# Substitutions in a nanobody against a Thioclava DUF6455 protein

Target, a DUF6455 domain-containing protein from Thioclava: MCAAKNLNRHAAMMNRMAQLMGADLSAEMAQGRLSGEGWKDALIRCTECTDPEACVVWLSERDPAQAPAEAPPSYCENRLMMSRLREAARARTEGVE

Starting nanobody (VHH): QVQLQESGGGLVQAGGSLRLSCTYSGQISSGSSLGWFRQAPGKERETVATIGVAYGSTQYADAVKGRFTISRDNAKDTVYLEMNSLKPEDTAVYYCASGRGYLDSRYDLNWGQGTQVTVSS

In silico complex, binder last:
């Protein structure tokens, strides 16, 4: 199918991954912590992932409403961004900054 | 296939400034990143700053936020690291690197040869 379908799939995967890290990407953008360029570069990185089917399985096995994941999968091309989101989420629950 | 060459290192007093340059050649995909890493004696190589190829987004290590700036000049195929308010703990060999996705020293990146930065008090 076309490139737009692949972009939508990867955008959904990124949003779900962020939720599992305890974050909302729209809120990060509104607060200035994620720029529009950062979102677009992250999306492009995600479309070049070597393991998207493993990522889908990893995401399907987890429920952000139950507990946040401790870390993104090691193969995630956005793992630094997602790890930073996880650390920021931990800091919010500890009442720090 | 990507070749990288650093320059601009040297000796500088604490509080001073320095600009590193990295000229790159070869094919770089739009999902790639360019970045600067550093390795101090006896320490692991660590990420300093990265910039995305397609849209130019930047990321910085916490230790350098507000002091260092990564930028890119596409016309010159060059990435820069502006280093301000330098501290002795910034002393390291600085490496330019490129790779797919997020730059991570655990993966097979394309590395430059490194340039020494020494910050004295």
């Amino acid at each position: 199918m076309c490139a737009a379908k692949n972009l939508n799939r990867h955008a959904a995967m990124m949003n779900r991954m962020a939720q599992l890290m305890g974050a909302d990407l729209s809120a990060e953008m509104a607060q200035g912590r994620l720029s529009g360029e950062g979102w677009k570069d992250a999306l492009i990185r995600c479309t070049e992932c070597t393991d998207p089917e493993a990522c889908v399985v990893w995401l399907s096995e987890r429920d952000p409403a139950q507990a946040p994941a401790e870390a993104p999968p090691s193969y995630c091309e956005n793992r630094l961004m997602m790890s930073r989101l996880r650390e920021a989420a931990r800091a919010r629950t500890e009442g720090v900054e | 296939q990507v070749q990288l060459q650093e320059s601009g290192g040297g000796l500088v007093q604490a509080g001073g400034s320095l600009r590193l340059s990295c000229t790159y050649s070869g094919q770089i995909s739009s999902g790639s990143s360019l970045g600067w890493f550093r390795q101090a004696p006896g320490k692991e190589r660590e990420t300093v700053a990265t910039i995305g190829v397609a849209y130019g987004s930047t990321q910085y290590a916490d230790a350098v936020k507000g002091r260092f700036t990564i930028s890119r000049d596409n016309a010159k195929d060059t990435v820069y690291l502006e280093m301000n308010s330098l501290k002795p703990e910034d002393t390291a060999v600085y490496y330019c690197a490129s790779g797919r996705g997020y730059l991570d020293s655990r993966y097979d990146l394309n590395w430059g040869q490194g340039t020494q930065v020494t910050v004295s008090s």

The modelled site comprised two helical stretches of the target, E37 to E48 and R79 to R84, and nearby loops, including D51 and S74 to N78. All structures and binding outcomes here were computed, not measured.

Numbering is sequential along each chain, and residues belong to the nanobody unless assigned to the target. Each mutant was made from the baseline, the best design up to that point.

## G52L

G52 in CDR2 had no assignable contacts, since the starting design lacked a reliable pose. When it came to G52L, predicted binding got worse. The mutant could not be placed either, leaving the loss unexplained.

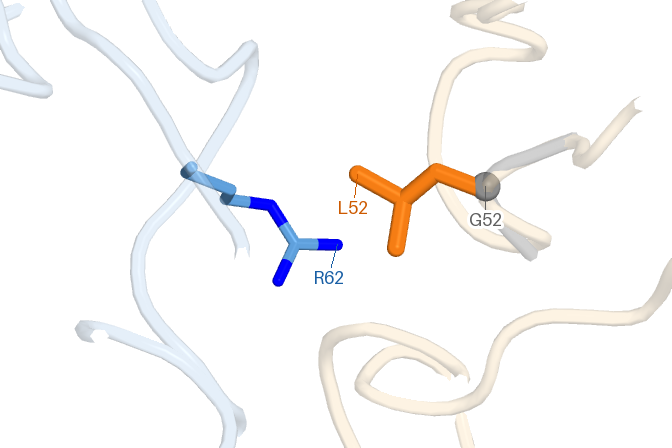
G52L near target R62, with the old binder laid onto the new pose, the old side chain gray, the new one orange and target residues blue. In every panel, a dashed line is a polar contact in that particular model; the discussion ignores those that don't recur across predictions.

## G31R

G31 in CDR1 likewise had no known partners. The call for G31R was that predicted binding went down. Again there was no dependable pose to show why.

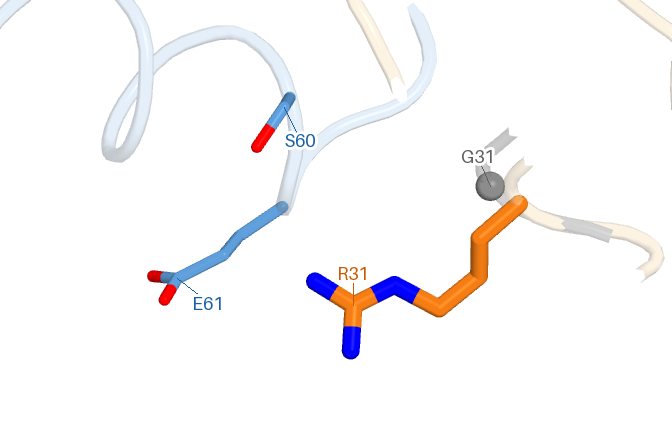
G31R near target S60 and E61, with the old binder laid onto the new pose.

## Y107H

Y107 sat in CDR3, its contacts also undefined. The computed read on Y107H was a probable gain in affinity. A pose emerged in which H107 hydrogen-bonded to target E77, suggesting that the smaller ring positioned a donor well for this carboxylate. The mutant became the baseline.

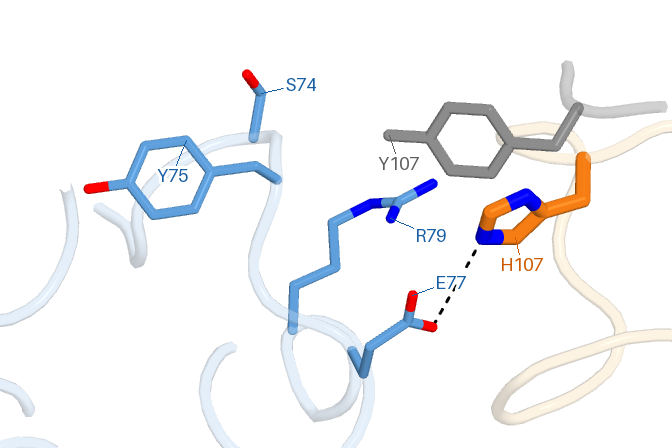
Y107H with target S74, Y75, E77 and R79.

## S30G/L109I

S30 in CDR1 grazed target I44 and E48, while L109 in CDR3 had no lasting contact. The modelled interface of S30G/L109I was likely better than the baseline's. The G30 backbone hydrogen-bonded to target E48, and I109 still had no regular partner. Elsewhere, Y102 gained packing against target N78, and H107 against target E77. Glycine may have let CDR1 settle closer, but neither substitution was tested alone. Both were carried forward.

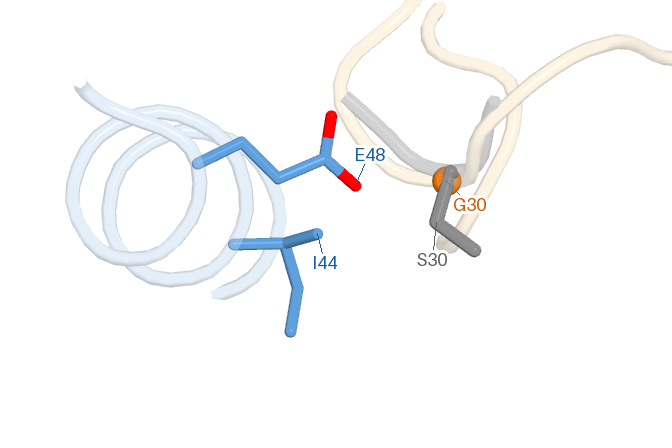
S30G with target I44 and E48.

## Y102R

Y102 in CDR3 lay against target R45, N78 and L80, hydrogen-bonding to that arginine. Predicted binding after Y102R was much weaker. No reliable pose remained, plausibly because the new positive charge was repelled by target R45 and R79.

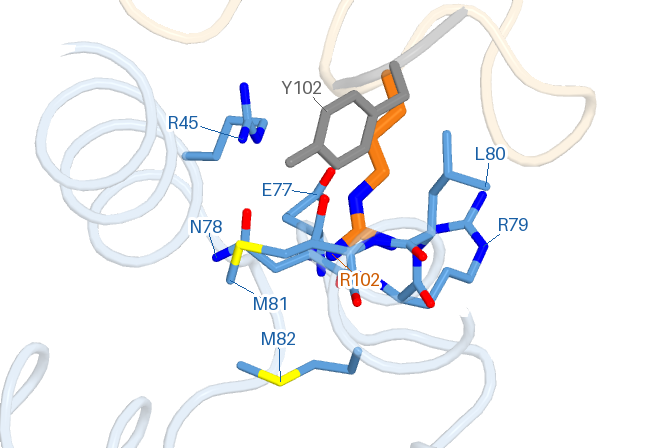
Y102R laid onto the earlier pose, with target R45 and E77 to M82.

## Y55K

Y55 in CDR2 rested on target E37, K40, D41 and I44, with a backbone hydrogen bond to the aspartate. With Y55K, modelled binding got far worse. The pose became uncertain. Despite the nearby acids, lysine probably could not replace a broad ring lying along the helix.

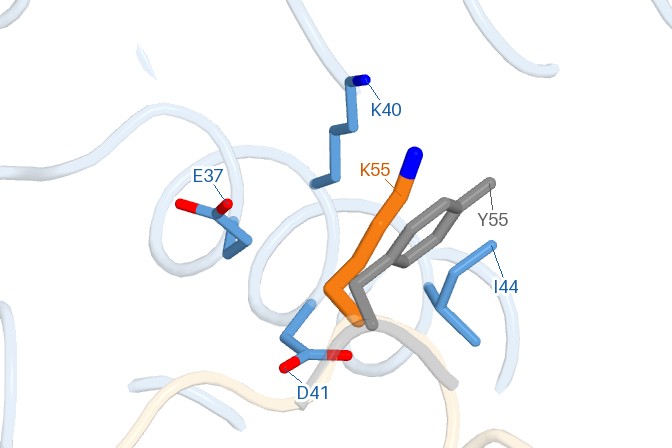
Y55K laid onto the earlier pose, with target E37, K40, D41 and I44.

## G52K

In this baseline, G52 only brushed target D41. The call for G52K was a steep drop in predicted binding. The mutant had no trustworthy pose. Together with G52L, this suggested that the position had little room for a large side chain or needed glycine's backbone freedom.

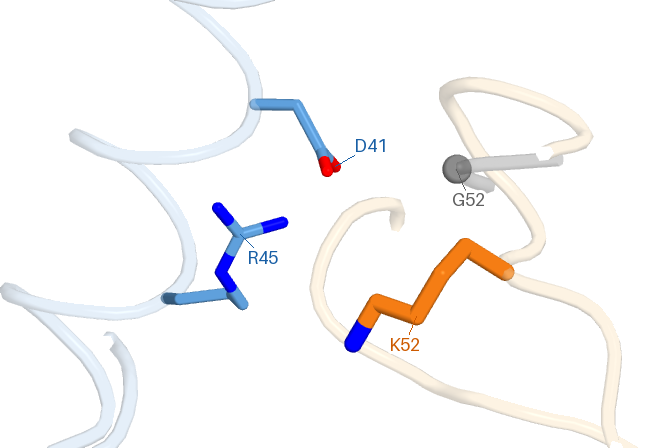
G52K with target D41 and R45.

## G52R/R106L

G52 lay at the edge of target D41, and R106 in CDR3 pressed against the like-charged target R79. The computed read on G52R/R106L was a probable large loss in affinity. No pose could be assigned. The result fitted the other bulky replacements of G52, though the share due to R106L was unknown.

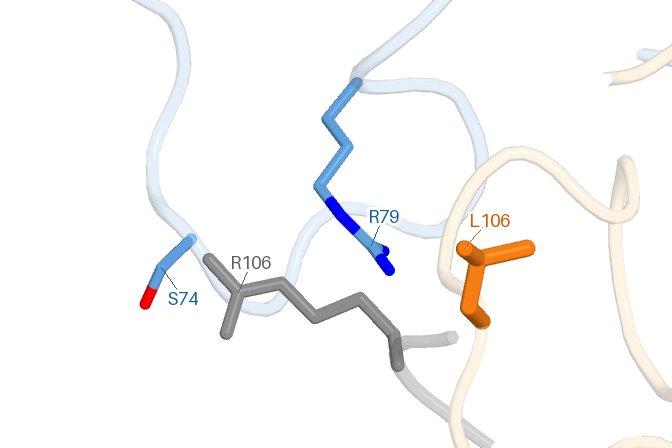
R106L laid onto the earlier pose, with target S74 and R79.

## Y55F

Y55 covered target E37, K40, D41 and I44. The predicted interface of Y55F was about equal to the baseline's. F55 preserved the packing and the backbone bond to target D41, implying that the ring mattered more than the hydroxyl. The baseline kept tyrosine.

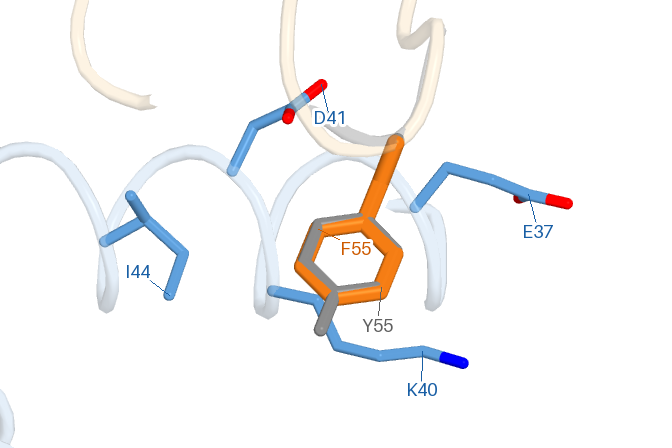
Y55F with target E37, K40, D41 and I44.

## S57H

S57 in CDR2 contacted target E37 and D41, hydrogen-bonding to the latter through both backbone and side chain. Binding after S57H was predicted to be weaker. H57 kept the backbone bond and added contact with target G38, but lost the side-chain bond. A small hydroxyl apparently suited the carboxylate better than extra packing did.

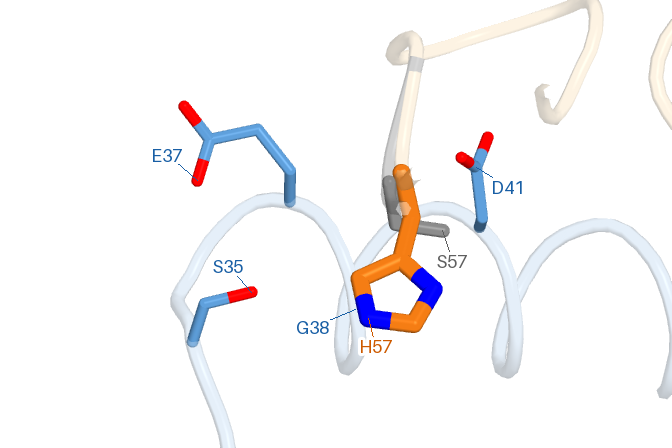
S57H with target S35, E37, G38 and D41.

## Y102D

Y102 hydrogen-bonded to target R45 and leaned on target R45, N78 and L80. When it came to Y102D, predicted binding got far better. D102 retained that packing, formed a backbone-to-backbone bond with target E77, and hydrogen-bonded to the backbone of target R79, L80 and M81. Those residues begin a helix, so the carboxylate probably capped their exposed NH groups, helped by the positive surroundings.

Elsewhere, the backbone of framework Y60 bonded to target R84, and D104 met target R79 as R106 left it. This mutant became the baseline.

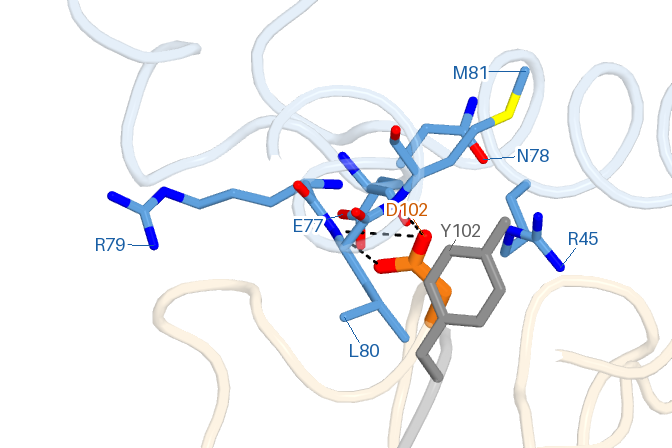
Y102D with target R45 and E77 to M81.

## G56N

G56 in CDR2 made a backbone hydrogen bond to target D41. The call for G56N was that predicted binding stayed about flat. N56 made the same bond, which presumably depended little on the side chain. Glycine was retained.

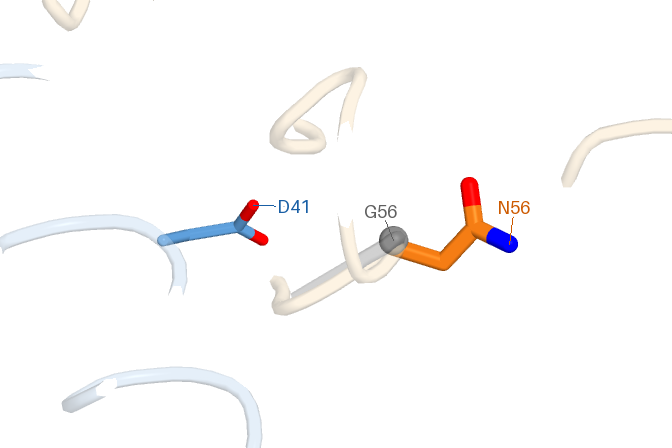
G56N with target D41.

## V53Y

V53 in CDR2 had only marginal contact with target D41. The computed read on V53Y was probably no real difference. Tyrosine engaged the target no further, suggesting that its bulk pointed away from the interface. The baseline was unchanged.

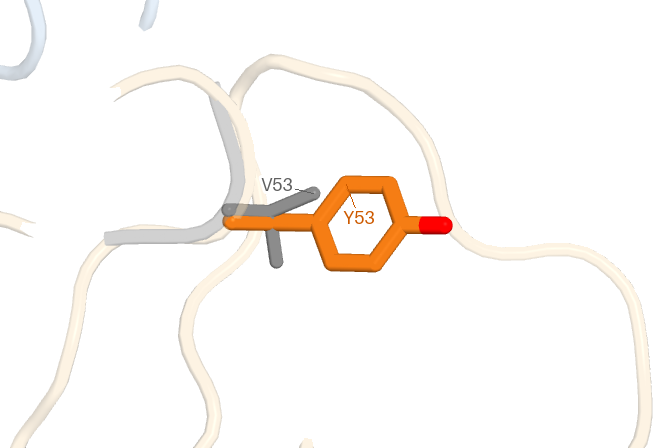
V53Y, with no target residue close enough to draw.

## Q59E/G101D

Q59 in CDR2 rested against target L80, and the G101 backbone in CDR3 bonded to target E77. The modelled interface of Q59E/G101D was likely worse than the baseline's. E59 left target L80 and only skimmed target R84. D101 contacted target E77 and R79, bonding to the latter's backbone. Meanwhile, D102 lost its bond to target E77 and its packing on target N78, and Y60 lost its bond to target R84. The adjacent aspartates may have competed for the helix end, but the two substitutions were not separated.

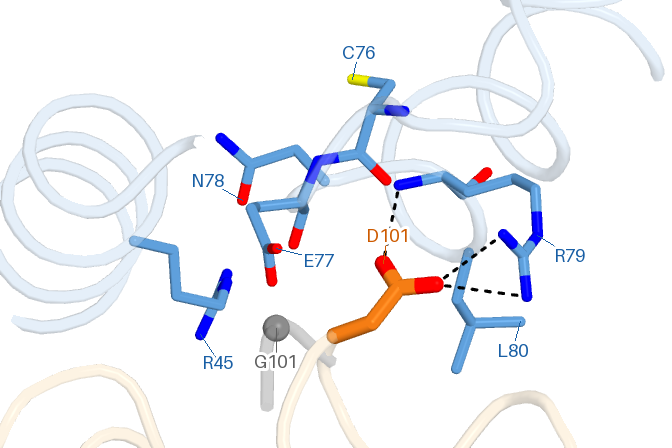
G101D with target R45 and C76 to L80.

## Y55P/D102I

Y55 lay along the helix around target D41, while D102 held the backbone of target R79 to M81. Predicted binding after Y55P/D102I was much weaker. No dependable pose survived. Proline lacks both an aromatic ring and a backbone NH, and isoleucine's side chain cannot accept hydrogen bonds, so either could have been responsible.

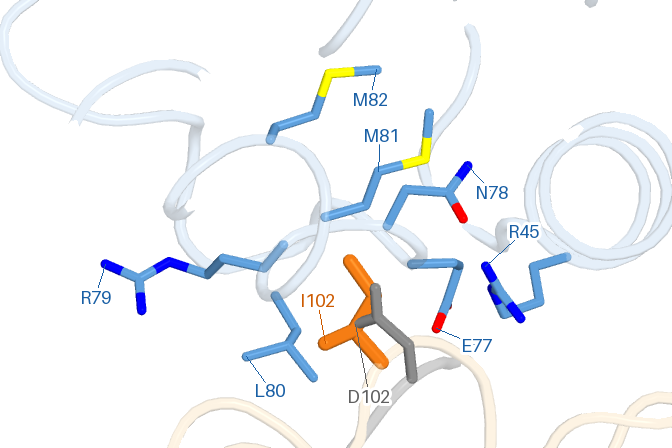
D102I laid onto the earlier pose, with target R45 and E77 to M82.

## R106P

R106 now formed a salt bridge with target D51, contacted target S74 and Y75, and shared a backbone bond with that serine. With R106P, predicted binding stayed about where it was. Proline kept only the packing. Perhaps the polar contacts added little, or a stiffer loop offset their loss. Arginine remained in the baseline.

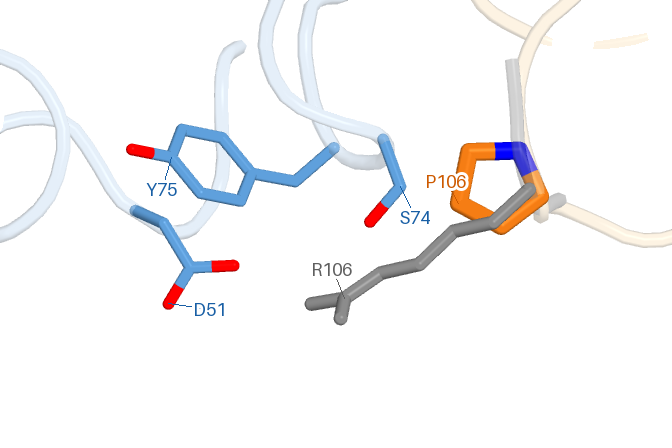
R106P with target D51, S74 and Y75.

## Q59G/D102W

Q59 and D102 both touched target L80, with D102 also bonding to the helix end. The call for Q59G/D102W was that predicted binding fell sharply. G59 had no persistent contact. W102 lay against target R45, L80 and M81 and hydrogen-bonded to target N78, but the bonds to the helix backbone were gone. Y60 lost its bond to target R84, while G30 regained one to target E48. Bulk probably could not replace the cap, although Q59G may also have contributed.

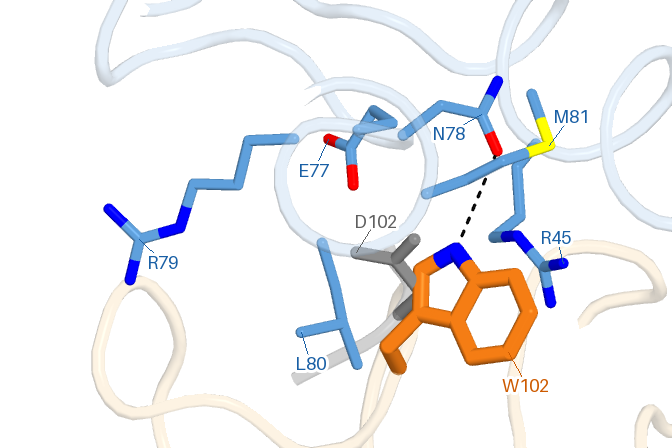
D102W with target R45 and E77 to M81.

## G31D/D102G

The G31 backbone bonded to target E48, and D102 to the backbone of target E77 and R79 to M81. The computed read on G31D/D102G was a probable large loss in affinity. The nanobody could no longer be placed reliably. Repulsion between D31 and target E48, removal of the capping carboxylate, or both could explain this.

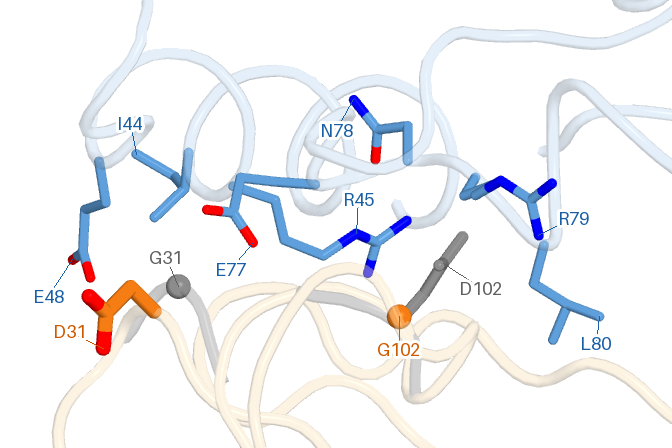
G31D/D102G laid onto the earlier pose, with target I44, R45, E48 and E77 to L80.

## G30S/R106P

G30 only grazed target I44 and E48 in this baseline, while R106 engaged target D51, S74 and Y75. The predicted interface of G30S/R106P was about level with the baseline's. S30 was as peripheral as glycine, and P106 again kept just the packing on target S74 and Y75. Since R106P alone was also neutral, glycine at position 30 seemed dispensable by this stage. Neither substitution was adopted.

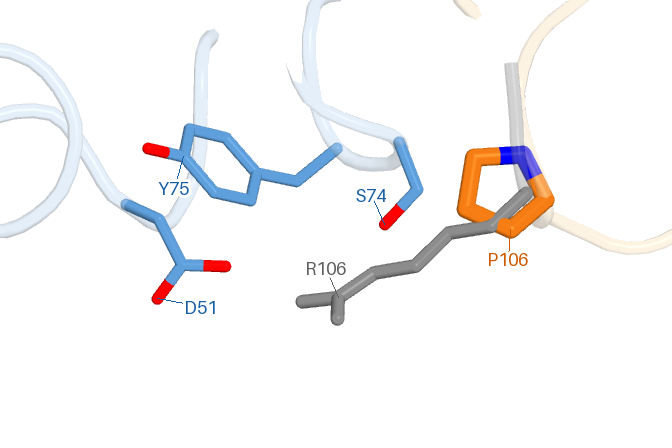
R106P with target D51, S74 and Y75.

## The final design and what the target wants

The best design carried S30G/Y102D/Y107H/L109I: QVQLQESGGGLVQAGGSLRLSCTYSGQISGGSSLGWFRQAPGKERETVATIGVAYGSTQYADAVKGRFTISRDNAKDTVYLEMNSLKPEDTAVYYCASGRGDLDSRHDINWGQGTQVTVSS

It was predicted to bind far better than the start, with moderate confidence in the modelled interface.

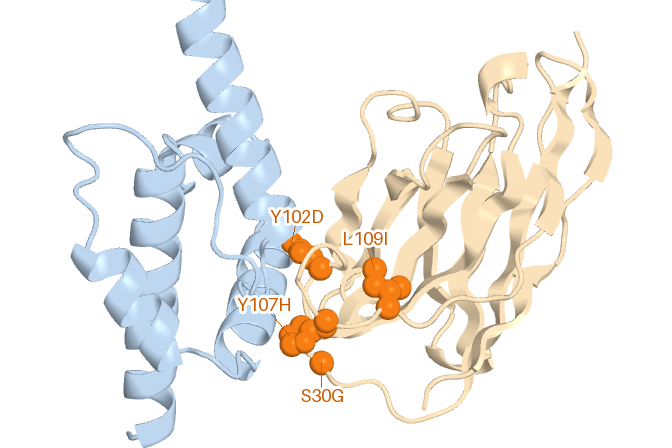
The final complex, with the target pale blue, the nanobody pale orange and side chains that differ from the start as orange spheres.

Above all, the predictions favored aspartate at position 102, where a short acidic side chain could cap the target helix at R79 to M81. Around it, H107 hydrogen-bonded to target E77, which also received a salt bridge from R100 and a backbone bond from G101, while D104 paired with target R79. R100 and D104 were never varied.

On the other helix, the models favored an aromatic ring at position 55, a small hydroxyl at 57 and glycine at 52, with the backbone of residues 54 to 57 gathered around target D41. S29 and G31 added hydrogen bonds to target E48. Positions 30, 53, 56 and 106 each tolerated an alternative.

The predictions argued against large side chains at 52, lysine at 55, histidine at 57, arginine at 102 and, more tentatively, charge at 31. Every paired substitution that removed D102 or put another acid at 101 also weakened predicted binding.